# Reshaping a nanobody against universal stress protein YxiE

Let's begin with a histidine. It sits on a helix of our target, universal stress protein YxiE, offering an aromatic ring amid charged side chains. The site runs along that helix, through a loop and onto a strand.

Here is the target: MLFKKILVSYDDSDLSKKALQKAADLARLDADTELDVLNVVTVPTNQFVVGEVYRQVRESIIKYGHEVVSRTDQTLDALPNKTETFVKEGQPVRTIIEFAGQNDYDLIVIGSRGLSGVKEFLGSVSHGVVQRSQVPVLIVK

And here is our starting binder, a nanobody of 115 residues: QLQLVESGGGLVQAGGSMRLSCAASRNRAFAYEGWHRQAPGKQRELVAKIIFGGIDYADSVKGRFTISRDNTKNTVYLQMNSLKVEDTAVYYCAARTFTSEEFYWGQGTQVTVSS

Every structure here is computed, so take each effect on binding as a prediction rather than a measurement. Residues are numbered sequentially along each chain, not by an antibody scheme.

At the outset, the binder's CDR1 loop reaches both helix and strand, while CDR2 and CDR3 lie against the helix, around that histidine, H66. We compare each candidate with the parent, meaning the best design so far.

## F52Y

We start in CDR2, where the binder's F52 rests against target I62, K63 and H66, and add a hydroxyl. Against the target, the F52Y variant is predicted to perform worse than the parent.

No reliable pose emerges, so we have no new contacts to inspect. Perhaps the hydroxyl lacks room or a polar partner. We keep F52.

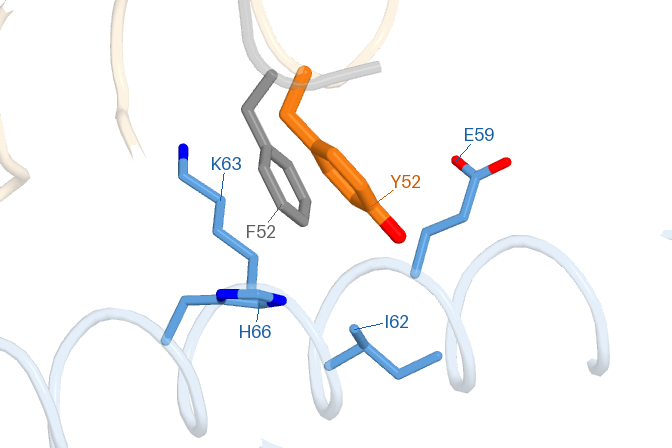
F52Y laid onto the parent's pose, with the old side chain gray, the new one orange, and target E59, I62, K63 and H66 blue. Each close-up shows one of several predicted models, with close polar atoms joined by dashes; the discussion ignores those that don't recur across predictions.

## G53Y

Next door, the binder's G53 has no steady contact with the target, and this candidate makes it a tyrosine. Think of G53Y as a predicted upgrade to binding.

The ring lies against target E59, probably extending the interface along the helix. Elsewhere, binder A29 and T99 gain hydrogen bonds with target S70. We carry Y53 forward.

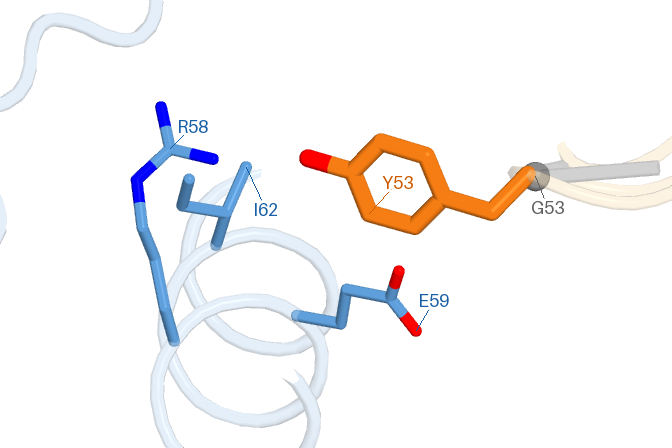
G53Y beside target R58, E59 and I62.

## N27Y

Over in CDR1, N27 nestles against target E84 and makes backbone-mediated hydrogen bonds with E84 and T85. Here it becomes tyrosine. N27Y is computed to be strongly unfavorable for binding.

The variant cannot be placed with confidence. A bulky ring plausibly prevents the close approach that pairing with a strand requires. N27 stays.

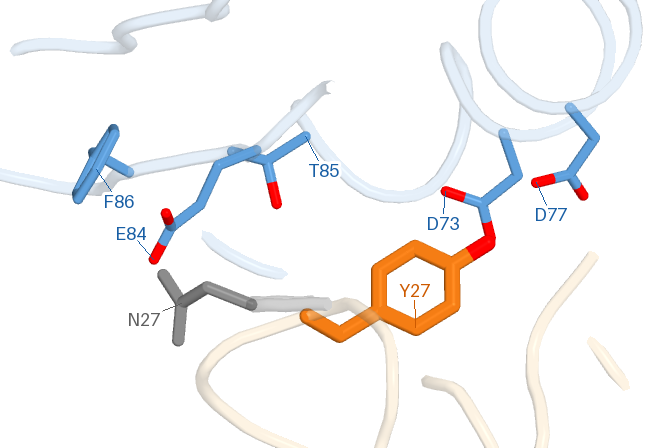
N27Y with target D73, D77, E84, T85 and F86.

## N27K

What about lysine in place of that same asparagine, alongside target E84 and T85? With mutant N27K, predicted target binding is greatly diminished.

Again there is no trustworthy pose. You might expect lysine to suit acidic E84, but both substitutions suggest that what matters is a short amide that can hydrogen-bond to the strand's backbone. The parent stands.

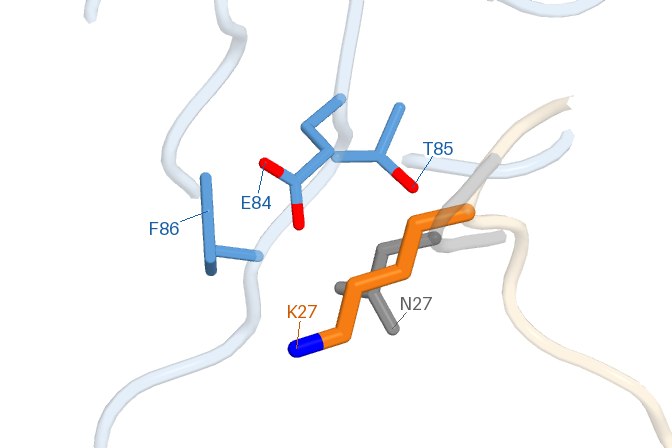
N27K next to target E84, T85 and F86.

## F98K

Turn to CDR3, where F98 lies across target K63, H66 and E67, and swap in lysine. Modelled binding by the F98K variant trails far behind that of the parent.

No convincing arrangement is found. Lysine could in principle pair with E67, but it gives up a broad, flat surface and may be repelled by K63. We retain F98.

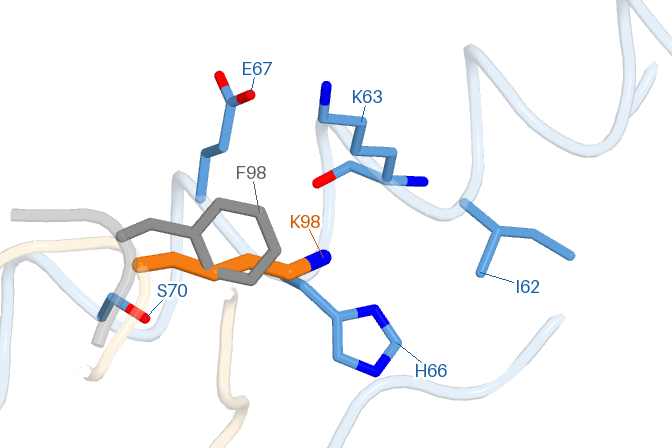
F98K overlaid on the parent's pose, near target K63, H66 and E67.

## A29S

The binder's A29 touches target H66, and its backbone hydrogen-bonds to target S70. Now make it serine. Carrying A29S, the binder is expected to interact with the target more strongly than the parent does.

S29 still touches H66 and now hydrogen-bonds to it, though the bond to S70 no longer appears. The likely advantage is a polar partner for the histidine with very little added bulk. S29 joins the parent.

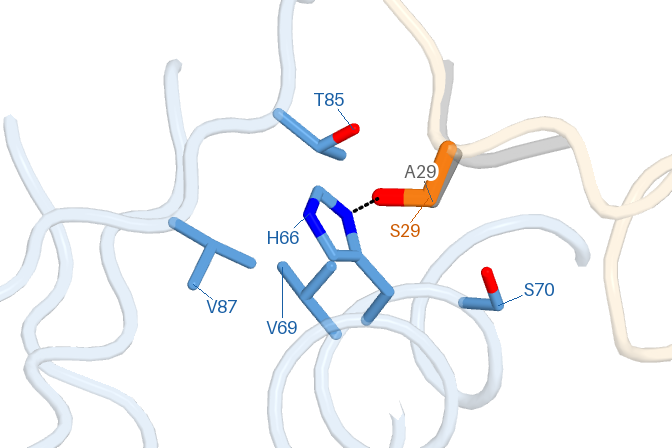
A29S among target H66, V69, S70, T85 and V87.

## F98K with S29

With serine in place, lysine again replaces binder F98, which still covers target K63, H66 and E67. Against the target, this variant is predicted to perform far worse than the parent.

Its placement is uncertain. The new bond to H66 apparently cannot make up for losing the ring, and F98 remains.

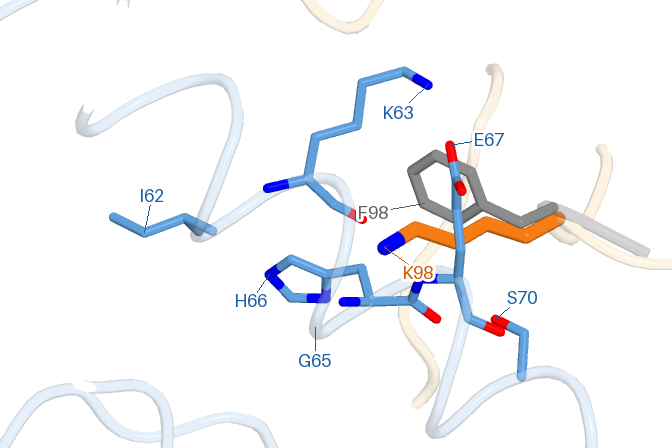
F98K superimposed on the S29 parent's pose, by target K63, H66, E67 and S70.

## F98Y

Now give binder F98, on that same patch of K63, H66 and E67, a hydroxyl. Think of F98Y as a neutral substitution for predicted binding.

Tyrosine touches the same target residues, which suggests that the ring does the work and the hydroxyl is merely tolerated. Notice that the identical change is a predicted setback at position 52. With no gain here, we keep phenylalanine.

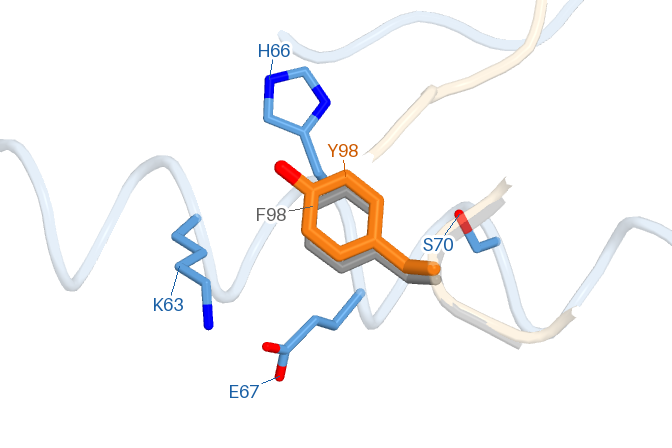
F98Y alongside target K63, H66, E67 and S70.

## R28Y

Back in CDR1, R28 forms salt bridges with target D73 and D77 and hydrogen-bonds to the side chain and backbone of T83. This candidate substitutes tyrosine. R28Y is unfavorable for modelled binding.

Y28 leans on those aspartates and hydrogen-bonds to D77, while binder R26 picks up a salt bridge to D73 and contact with L76. However, binder N27 loses its backbone pairing with target T85, and binder T99 its hydrogen bond to target S70. A neutral ring seems a poor stand-in for a positive charge here, so R28 stays.

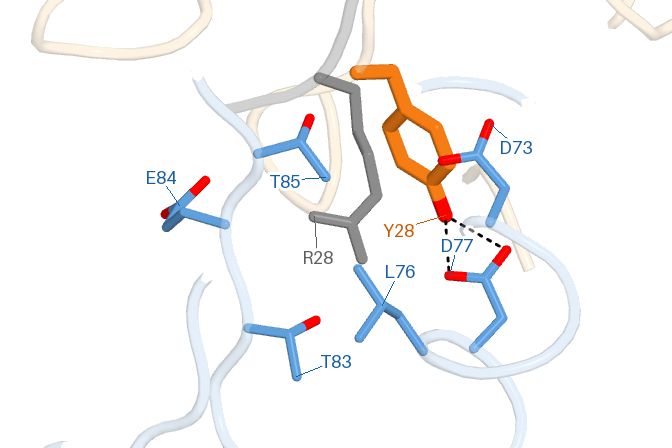
R28Y with target D73, L76, D77 and T83.

## Y53G

In the current parent's model, binder Y53 rests on target K63. Suppose we return it to glycine. With mutant Y53G, predicted target binding is roughly preserved.

The glycine only grazes target E59, and binder N27 gains contact with target F86. These contacts don't really explain why a ring that helps earlier is dispensable here. The parent keeps Y53.

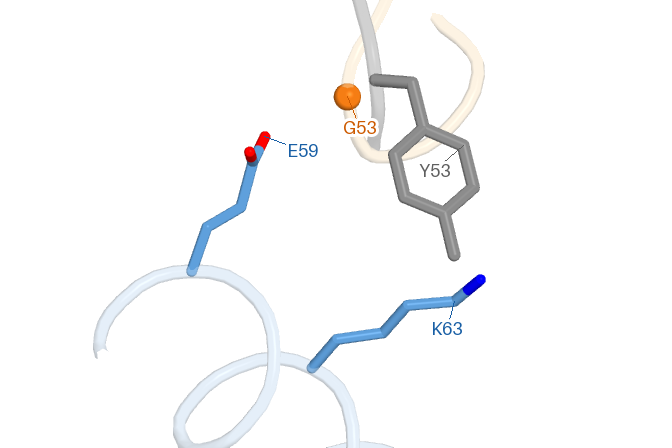
Y53G near target E59 and K63.

## R26I

Binder R26 starts out in a salt bridge with target D77, but in this parent it merely brushes N81, K82, T83 and E84. It now becomes isoleucine. Computed binding by the R26I variant surpasses that of the parent.

I26 settles against target K82 and E84, probably using the hydrocarbon stretches of those charged side chains. Other binder residues shift too: framework Q1 hydrogen-bonds to the backbone of target L79, and N27 gains contact with target F86 while giving up a backbone hydrogen bond to T85. Binder T99 trades its bond to target S70 and its contact with R71 for a hydrogen bond to D73. The benefit may therefore be spread across the interface. We carry I26 forward.

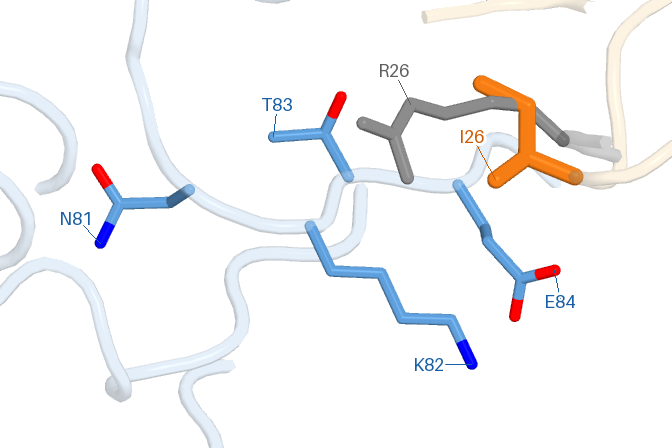
R26I beside target N81, K82, T83 and E84.

## Y53G with I26

In this new parent, binder Y53 lies against target E59, and glycine replaces it once more. Carrying Y53G, the binder forms a predicted interaction far weaker than the parent's.

No dependable pose comes out. The ring's value apparently depends on the rest of the binder, perhaps because I26 changes how the loops sit. A neutral result on one parent need not transfer to another. Y53 stays.

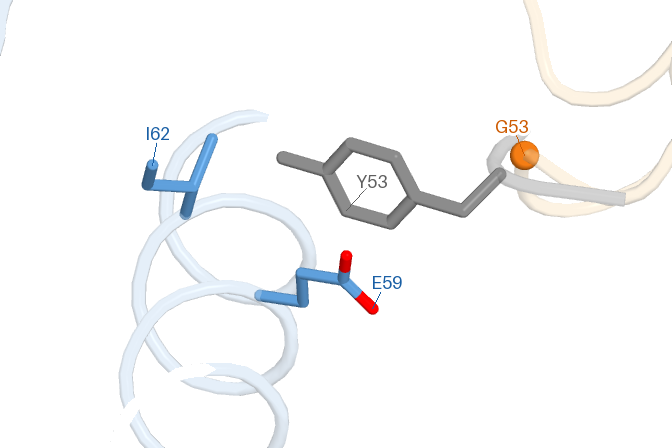
Y53G laid onto the I26 parent's pose, with target E59 and I62.

## Y53N

How does asparagine fare in place of binder Y53, beside target E59? Against the target, the Y53N variant is expected to perform much worse than the parent.

Its pose is unresolved too. Taken with glycine, this suggests that the present parent needs the ring's reach and surface, which a small polar group cannot supply. We hold on to tyrosine.

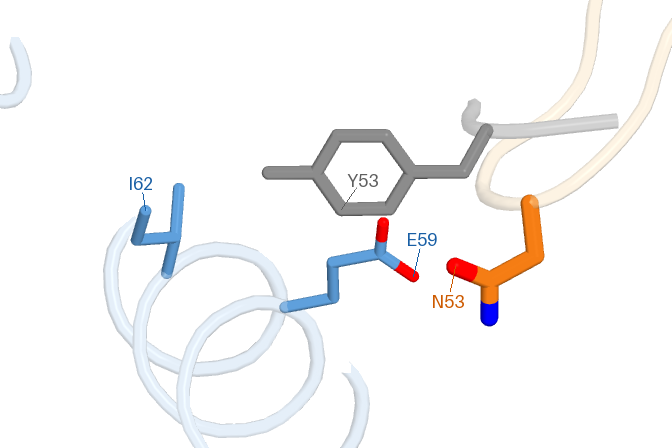
Y53N overlaid on the parent's pose, near target E59 and I62.

## F52V

Binder F52 still spans target I62, K63 and H66, and this candidate puts valine there. Think of F52V as a downgrade to predicted binding.

Valine reaches only K63. Binder F98 also loses its contact with that lysine, and binder T99 its bond to target D73. Since tyrosine also falls short, the position appears to prefer a side chain both large and nonpolar. F52 remains.

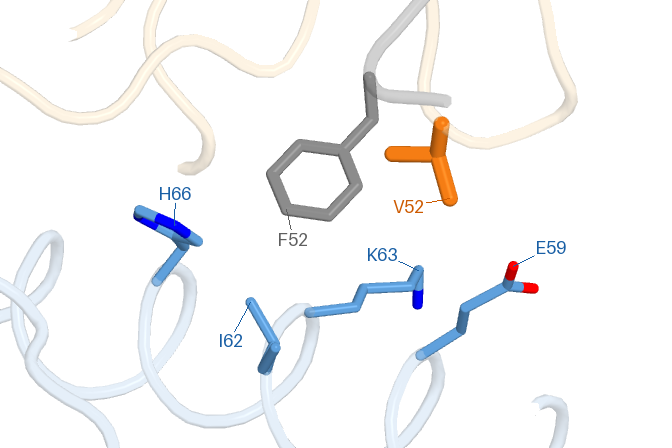
F52V with target E59, I62, K63 and H66.

## S29Q

Here glutamine replaces binder S29, which touches and hydrogen-bonds to target H66. S29Q is predicted to be highly unfavorable for binding.

We get no credible pose to examine. Glutamine can hydrogen-bond too, but alanine and serine both fit here, so its length is the likely problem. We keep S29.

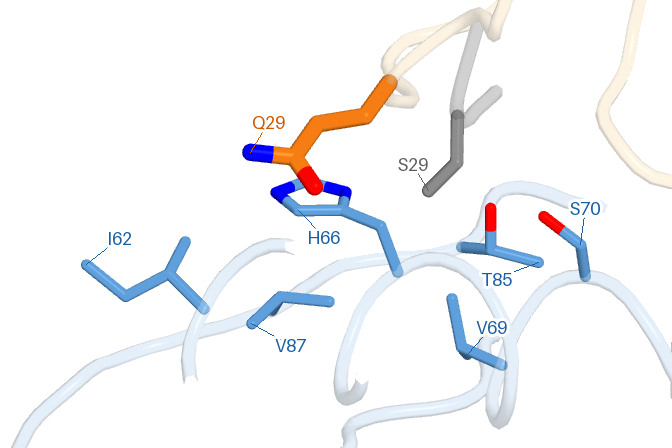
S29Q superimposed on the parent's pose, among target H66, V69, S70, T85 and V87.

## R28S

Now take binder R28, with its links to target D73, D77 and T83, and shorten it to serine. With mutant R28S, modelled target binding is sharply diminished.

The variant finds no well-defined position. Tyrosine at least reaches the aspartates, whereas serine lacks both charge and length, which may explain the larger loss. R28 is retained.

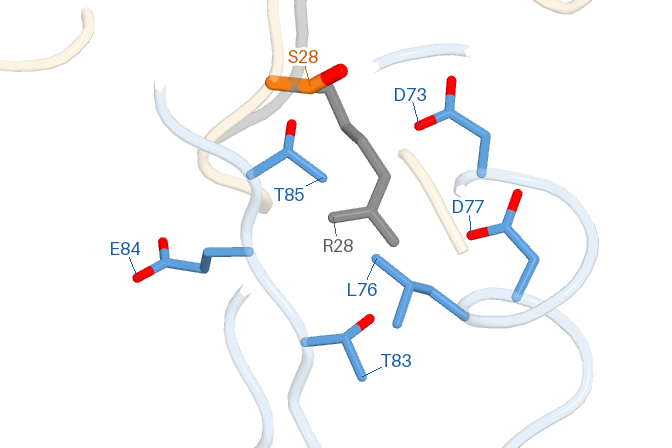
R28S laid onto the parent's pose, by target D73, D77 and T83.

## F98K with I26 and S29

In this parent, binder F98 contacts target S70 as well as K63, H66 and E67, and the substitution is again lysine. Predicted binding by the F98K variant falls far short of the parent's.

The pose is once more in doubt. The same result on three parents, set against the tolerance for tyrosine, points to a need for an aromatic face. F98 stays.

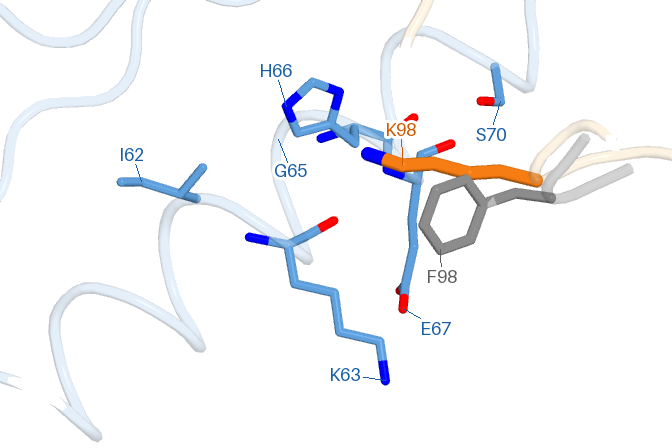
F98K overlaid on the I26 parent's pose, near target K63, H66, E67 and S70.

## R26I, A29S and G53Y together

The best design overall carries these three substitutions: QLQLVESGGGLVQAGGSMRLSCAASINRSFAYEGWHRQAPGKQRELVAKIIFYGIDYADSVKGRFTISRDNTKNTVYLQMNSLKVEDTAVYYCAARTFTSEEFYWGQGTQVTVSS

Its predicted binding is far better than the starting design's, although the modelled interface is only moderately certain.

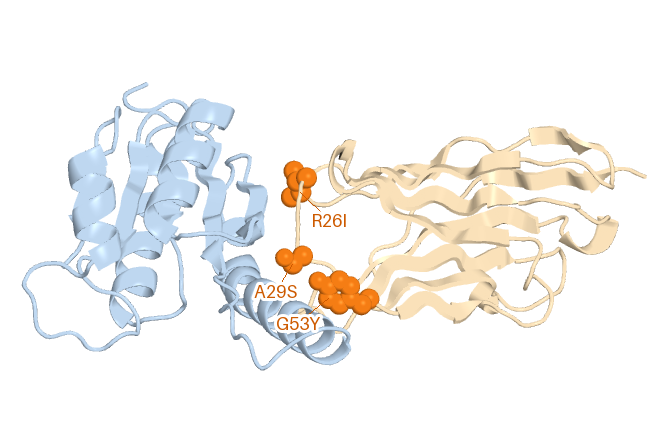
The whole final complex, with the target pale blue, the binder pale orange, and the side chains from R26I, A29S and G53Y as orange spheres.

So what does YxiE want from a binder? Along its helix, the predictions favor aromatic rings: phenylalanine at binder position 52 and phenylalanine or tyrosine at 98, both against target K63 and H66. They also favor tyrosine at 53 against target E59, particularly once I26 is present, and a small hydrogen-bonding serine at 29 to partner H66.

Toward the strand, they favor arginine at binder position 28 for target D73 and D77, asparagine at 27 for the backbone around target T85, and isoleucine at 26 against target K82 and E84.

They argue against tyrosine or lysine at 27, losing the charge at 28, a long side chain at 29, tyrosine or valine at 52, a small residue at 53 in the final design, and lysine at 98. Charged as this surface is, the predictions favor meeting it with charge at the aspartates, and elsewhere with close packing and well-placed hydrogen bonds.